Engineer: The target is the bacterial Clp protease adapter protein ClpS: MSDDIPSEDGESGLTVQEARPKLRHPPRFKVLLLNDDYTPMDFVVEVLEGFFGMNREKATQVMLQVHTRGVGVCGVYTKDIAETKVAQVNDYARTNQHPLMCTMEEA

The starting binder is a nanobody: QLQLVESGGGLVQAGGSMRLSCAASRNIEYDIMGWHRQAPGKQRELVAKILKDLAIYADSVKGRFTISRDNTKNTVYLQMNSLKVEDTAVYYCAAWDYRRNRRYWGQGTQVTVSS

The predicted pose of the binder on its target:
């Protein structure tokens, strides 16, 4: 079954390339929290709830992943949104005097 | 499978400056690199760590120490200014490959601050 946009070509008839650029989805980025020996677990849960919209159960699950695996995925976003989240979390952590690090990488 | 070699330690007078270097045996662009120290009779403590452009410092060294790196040389630096006797310690370079959850330590370099 084909549900391609009618810019003309299915699998057998894709012989014409449009003159306009094709739409592509923007690259996606994972936002990551990284474990350390000093940031309290309840602060990590607070960050996950407040900046990433997780309920307590999900935030606790992700916090435990950070603790046990060293890294946890907080969400996947477009580049601009991921950059904003990273900056907000790092600033919040520093304001609260915790060494928690947040970063991002292409998914 | 990562080797870290510290250099630059020694004796310095209080108020002085010193730069430590840590040469890594491979690209460290995606590792958390850091400096820890252990003073006589005390537990090892974090001094500074860096990942990409994000640097974090212990409160006791903020404003005096700067961690940086040169990816073309696979080297991490700790610039220490306004040194105090309390900064006397063995300084260790550390790396954390968080994707593989592996940690590596250098052998340490002595920093002695005399009054």
């Amino acid at each position: 079954m084909s549900d391609d946009i009618p810019s003309e070509d299915g699998e057998s008839g894709l012989t014409v390339q449009e003159a306009r650029p094709k739409l592509r989805h923007p690259p996606r980025f994972k936002v990551l929290l990284l474990n350390d020996d000093y940031t309290p677990m309840d602060f990590v849960v607070e960050v996950l709830e407040g900046f990433f919209g997780m309920n307590r159960e999900k935030a606790t699950q992700v916090m435990l992943q950070v603790h046990t695996r060293g890294v946890g995925v907080c969400g996947v976003y477009t580049k601009d949104i991921a950059e904003t989240k990273v900056a907000q979390v790092n600033d919040y952590a520093r304001t609260n005097q915790h060494p928690l690090m947040c970063t991002m990488e292409e998914a | 499978q990562l080797q870290l070699v510290e250099s630059g330690g020694g004796l310095v007078q209080a108020g002085g400056s010193m730069r430590l270097s840590c040469a890594a045996s491979r690209n460290i662009e995606y590792d958390i690199m850091g400096w820890h120290r252990q003073a006589p009779g005390k537990q090892r403590e974090l001094v500074a760590k860096i990942l990409k452009d994000l640097a974090i410092y212990a409160d006791s060294v903020k404003g005096r120490f700067t961690i940086s790196r040169d990816n073309t040389k696979n080297t991490v630096y700790l610039q220490m200014n306004s040194l105090k006797v309390e900064d006397t310690a063995v300084y260790y370079c550390a790396a954390w490959d968080y994707r593989r959850n592996r940690r590596y330590w250098g052998q340490g370099t002595q920093v002695t601050v005399s009054s």

How does it sit?

Analyst: Every structure and outcome here is a computed prediction, not a measurement. Numbering is sequential along each chain. In the binder's CDR2, Lys49, Leu51, Leu54 and Ile56 surround target Met101, while Lys52 hydrogen-bonds to the backbone of target Met104. Ile32 of CDR1 and Trp96 and Tyr98 of CDR3 cover target Leu34, and framework Leu46 rests against target Tyr38.

Engineer: The first step edits the binder with Tyr98Val. Is that a downgrade?

Analyst: Yes, a large predicted downgrade. The tyrosine lies against target Leu32 and Leu34, and valine is probably too short to cover them. The variant cannot be placed reliably, so its contacts are unknown.

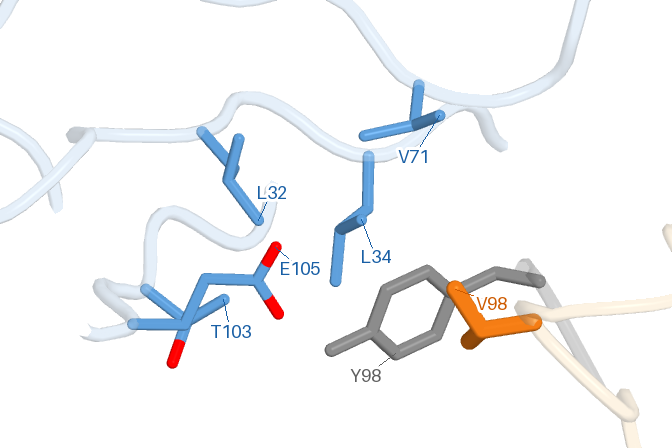
Tyr98Val laid onto the earlier pose near target Leu32 and Leu34, with the old side chain gray, the new one orange and target residues blue. Here and below, any dashes link polar atoms that lie close in one sampled model; the text follows the consensus of the predictions, so the two can differ.

Engineer: Would Ile56Asn be preferred over the baseline?

Analyst: No, the baseline is predicted to bind better. Isoleucine touches target Arg94, Pro99 and Met101. No dependable pose emerges with asparagine, whose small polar group may suit that largely nonpolar surface poorly.

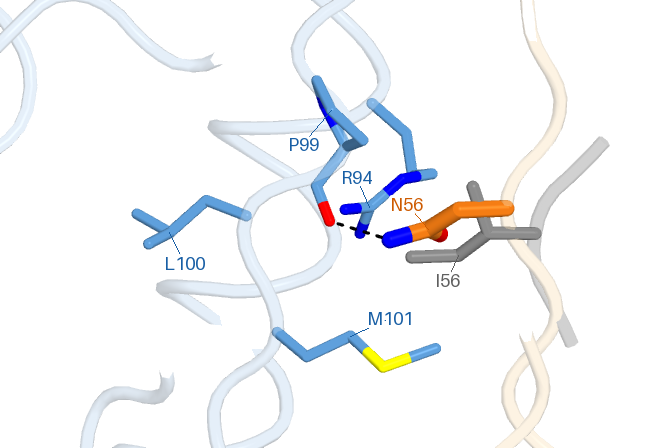
Ile56Asn beside target Arg94, Pro99 and Met101.

Engineer: Evaluate Ile56Phe: better binder, worse or equivalent?

Analyst: Better, by prediction, and it becomes the baseline. The ring keeps target Arg94 and Pro99 and trades Met101 for His98, perhaps fitting this loop better with its broad face. Elsewhere, binder Lys49 gains packing and a backbone hydrogen bond with target Pro99, and binder Arg103 forms a salt bridge with target Asp37.

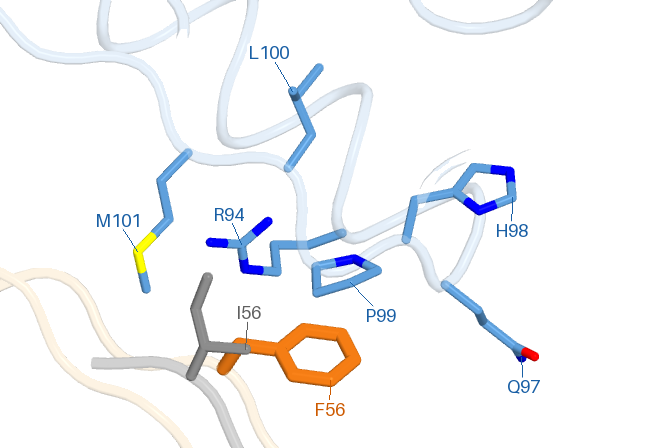
Ile56Phe beside target Arg94, His98 and Pro99.

Engineer: Could Ile32Trp, Lys52Asn and Tyr98Gln together cost some grip?

Analyst: Yes, the modelled grip loosens sharply. In the baseline, Ile32 meets target Leu34 and Met101, Lys52 grazes target Thr103 and Met104, and Tyr98 covers target Leu34 and Val71. The variant's placement is uncertain. Crowding by tryptophan or loss of the tyrosine ring could matter, but no single edit can be blamed.

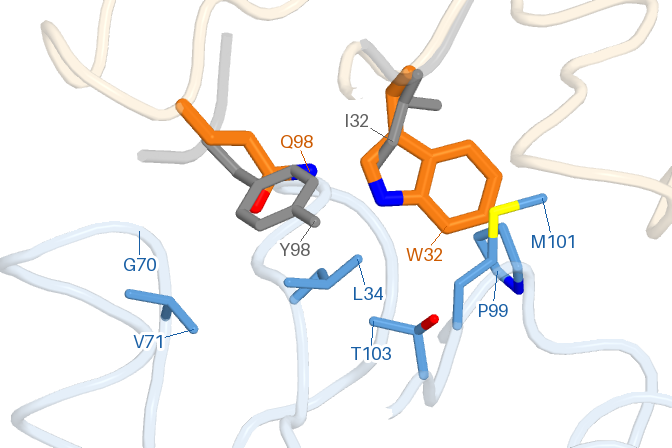
Tyr98Gln and Ile32Trp laid onto the earlier pose near target Leu34, Val71 and Met101.

Engineer: Should Ala55Thr count as a downgrade?

Analyst: No, a predicted upgrade, and it is carried forward. This CDR2 alanine only brushes target Arg94, whereas threonine hydrogen-bonds to it through the binder's backbone. The side chain may therefore help indirectly, by settling the loop.

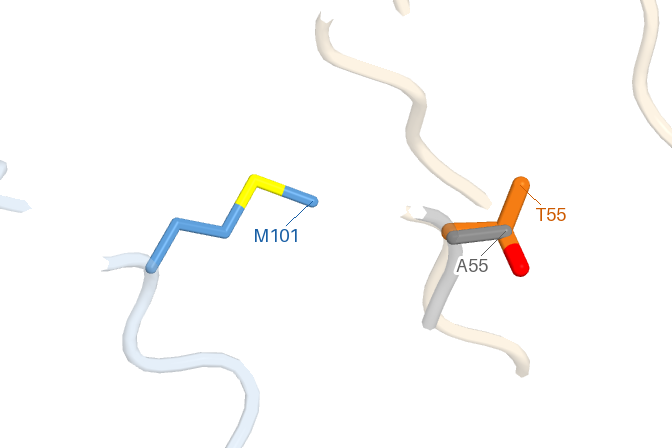
Ala55Thr with target Met101.

Engineer: Would Leu54Asp engage the target better?

Analyst: No, the baseline is expected to bind far better. Leucine contacts target Asn90 and Met101. Aspartate keeps the first, loses the second and forms a salt bridge with target Arg94. Holding a charge on so short a side chain may cost more in lost water contacts than the bridge repays.

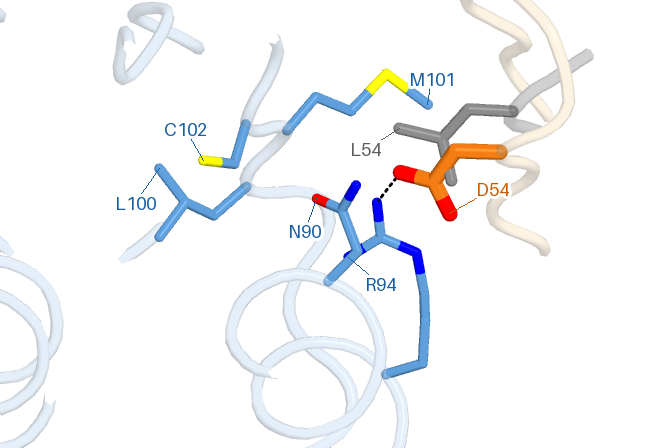
Leu54Asp among target Asn90, Arg94 and Met101.

Engineer: Is Trp96Phe better, worse or equivalent?

Analyst: A far better binder in the prediction, and the new baseline. Tryptophan rests on target Gly70, while phenylalanine also reaches Asn35. Binder Tyr98 gains contact with target Val71, and binder Asn101 hydrogen-bonds to the backbone of target Thr68. The smaller ring plausibly lets CDR3 sit closer.

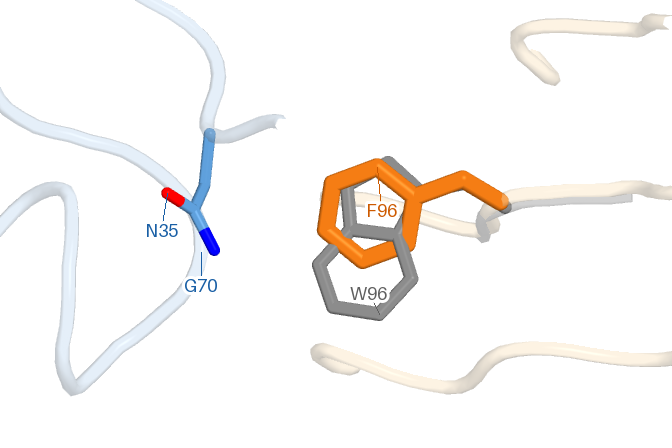
Trp96Phe beside target Asn35 and Gly70.

Engineer: Could Leu51Arg weaken the hold?

Analyst: Yes, the predicted hold weakens. Both side chains lie against target Thr103, and arginine even adds a hydrogen bond to it, so the contacts do not explain the loss.

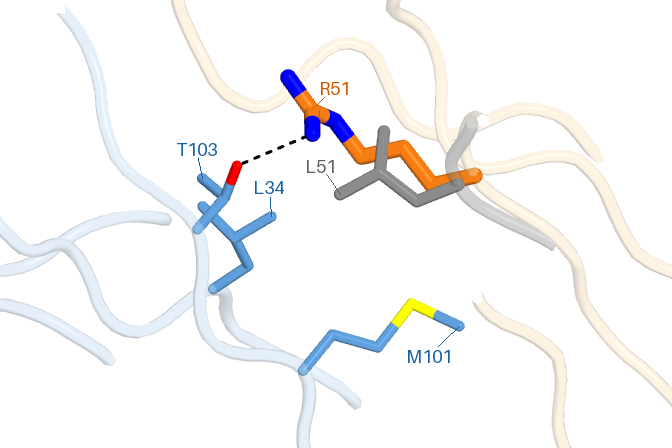
Leu51Arg near target Leu34, Met101 and Thr103.

Engineer: This step combines Tyr30Arg, Asp53Gly and Leu54Glu. Is it a downgrade?

Analyst: No, a computed upgrade, and all three edits stay. Glutamate keeps leucine's contacts with target Asn90 and Met101 while forming a salt bridge with Arg94, a combination the shorter aspartate misses. Binder Arg30 skims target Glu105, where tyrosine has no steady contact, and position 53 has none either way. Binder Lys52 gains hydrogen bonds to target Thr103 and the Met104 backbone, and binder Tyr98 gains one to target Glu105. The credit cannot be divided among the edits.

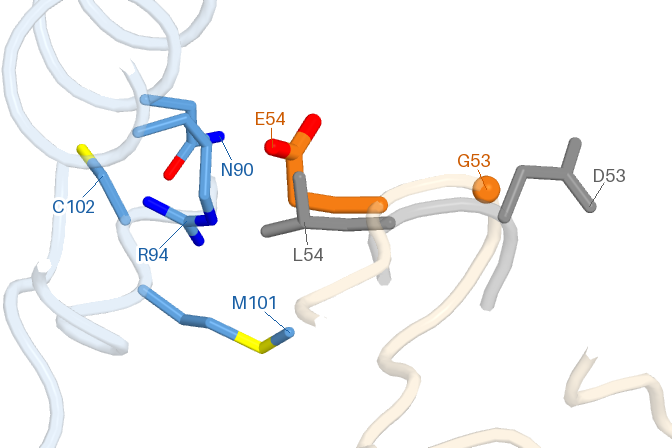
Leu54Glu and Asp53Gly near target Asn90, Arg94 and Met101.

Engineer: Would Tyr98Asn be preferable to this baseline?

Analyst: No, predicted binding is far worse. Tyrosine spans target Leu34, Val71 and Glu105, hydrogen-bonding to the last, while asparagine retains only Leu34. As with valine, a small side chain seems unable to replace the ring.

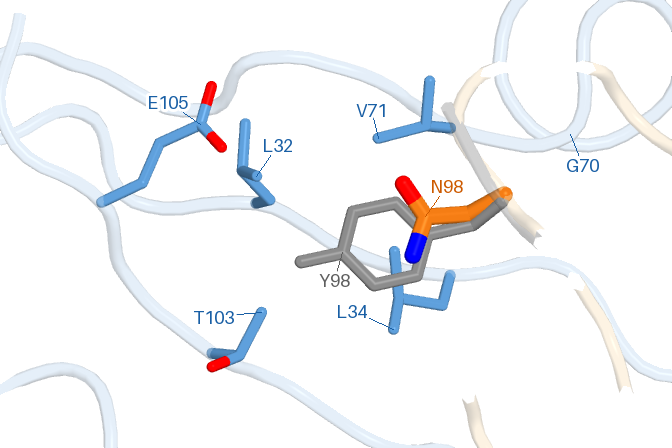
Tyr98Asn near target Leu34, Val71 and Glu105.

Engineer: How does Ile32Leu rate: better, worse or equivalent?

Analyst: Equivalent, as modelled, so isoleucine stays. Both touch target Leu34 and Met101, suggesting that either branching pattern suits this nonpolar patch.

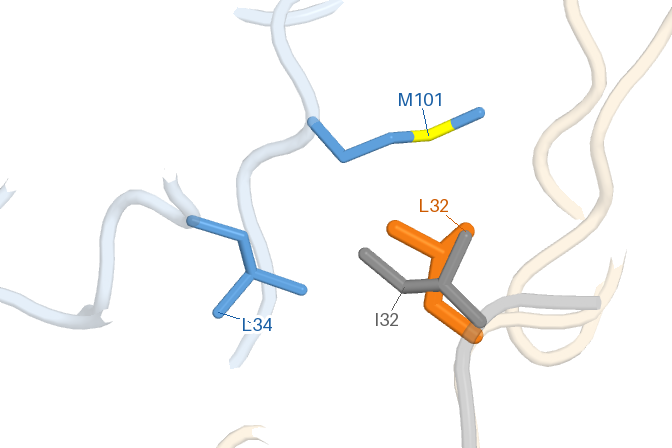
Ile32Leu beside target Leu34 and Met101.

Engineer: Could Glu54Asn cost some grip?

Analyst: No, the expected grip is about the same, and glutamate stays. Asparagine gives up the salt bridge and the contact with target Met101, but hydrogen-bonds to target Asn90 and Arg94, which may compensate. Losing Met101 is thus unlikely to be the whole explanation for aspartate's result.

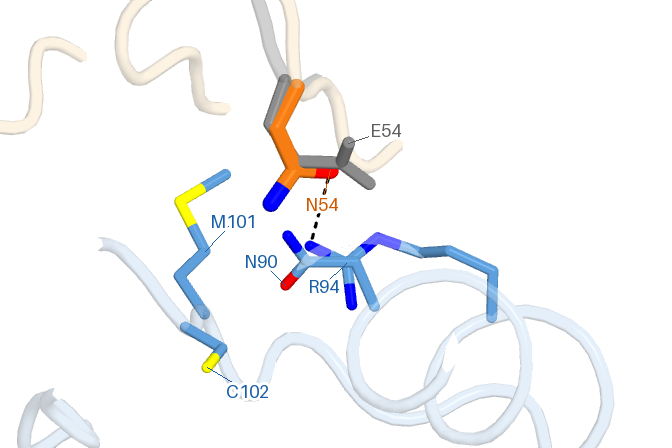
Glu54Asn among target Asn90, Arg94 and Met101.

Engineer: Should Lys49Phe be considered a downgrade?

Analyst: Yes, a predicted downgrade. Lysine forms a salt bridge with target Asp36, hydrogen-bonds to the Pro99 backbone and lies along Pro99 and Met101. Phenylalanine keeps only the packing against Pro99, and binder Tyr98 stops packing against target Glu105. The charged tip probably matters, since the ring can make neither polar link.

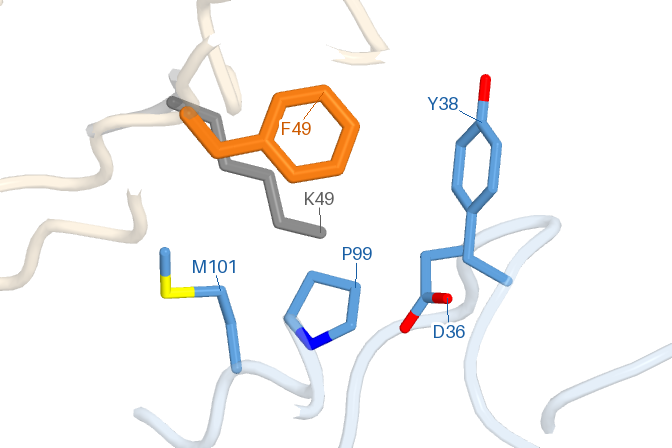
Lys49Phe near target Asp36, Pro99 and Met101.

Engineer: Would Phe56Ser be favored over the baseline?

Analyst: No, the baseline is computed to bind better. Serine still touches target Arg94 and Pro99 but loses His98. Together with the asparagine result at this position, that suggests a need for nonpolar bulk.

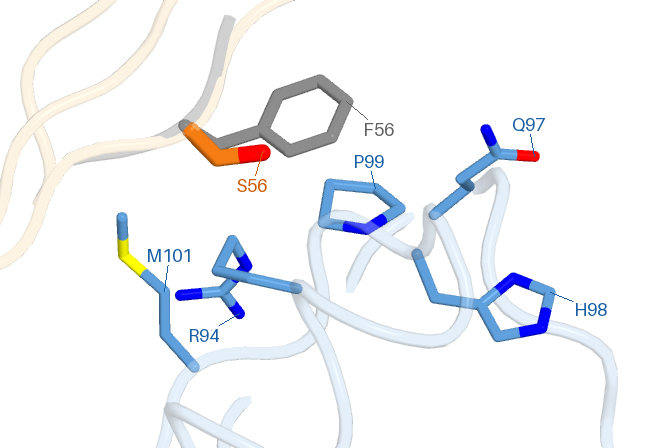
Phe56Ser beside target Arg94, His98 and Pro99.

Engineer: Evaluate Arg99Lys: better, worse or equivalent?

Analyst: Equivalent in predicted binding, so arginine stays. Either CDR3 residue forms a salt bridge with target Glu105. Binder Tyr98 loses its hydrogen bond and packing with that glutamate, which suggests its value lies mainly in its nonpolar contacts.

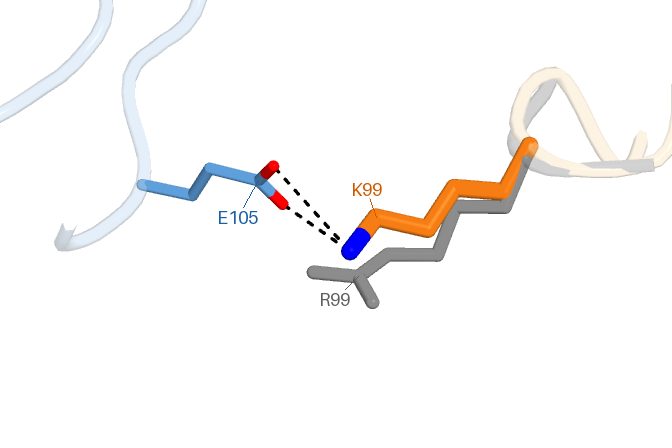
Arg99Lys beside target Glu105.

Engineer: Could Arg99Gln loosen the grip?

Analyst: No, the modelled grip stays much as before, and the baseline is kept. A hydrogen bond to target Glu105 replaces the salt bridge, so a neutral polar partner appears sufficient.

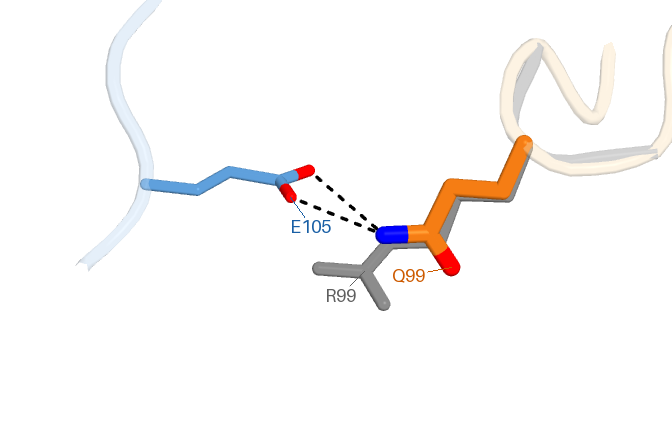
Arg99Gln beside target Glu105.

Engineer: Which design is best overall?

Analyst: The one carrying Tyr30Arg, Asp53Gly, Leu54Glu, Ala55Thr, Ile56Phe and Trp96Phe. It is predicted to bind far better than the start, with a confidently modelled interface: QLQLVESGGGLVQAGGSMRLSCAASRNIERDIMGWHRQAPGKQRELVAKILKGETFYADSVKGRFTISRDNTKNTVYLQMNSLKVEDTAVYYCAAFDYRRNRRYWGQGTQVTVSS

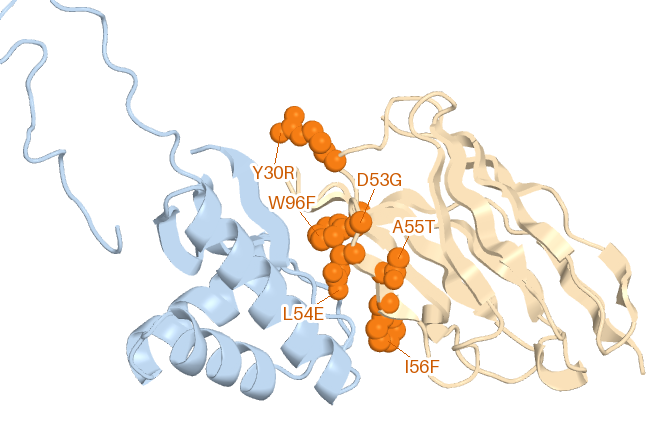
The whole final complex, with the target pale blue, the binder pale orange and side chains that differ from the start as orange spheres.

Engineer: What does this target want from a binder?

Analyst: The predictions favor three aromatic rings on the binder: Tyr98 over target Leu34 and Val71, Phe96 against target Asn35 and Gly70, and Phe56 along target Arg94, His98 and Pro99. Around target Met101, they favor isoleucine or leucine at binder position 32 and leucine at 51.

Among polar residues, they favor binder Lys49 reaching target Asp36 and the Pro99 backbone, threonine at binder position 55, and glutamate or asparagine at 54 facing target Asn90 and Arg94. Binder position 99 accepts arginine, lysine or glutamine opposite target Glu105.

On the binder, they disfavor small replacements at 98, small polar residues at 56, tryptophan at 96, phenylalanine at 49, arginine at 51 and aspartate at 54. Those last two show that an added hydrogen bond or salt bridge need not improve predicted binding.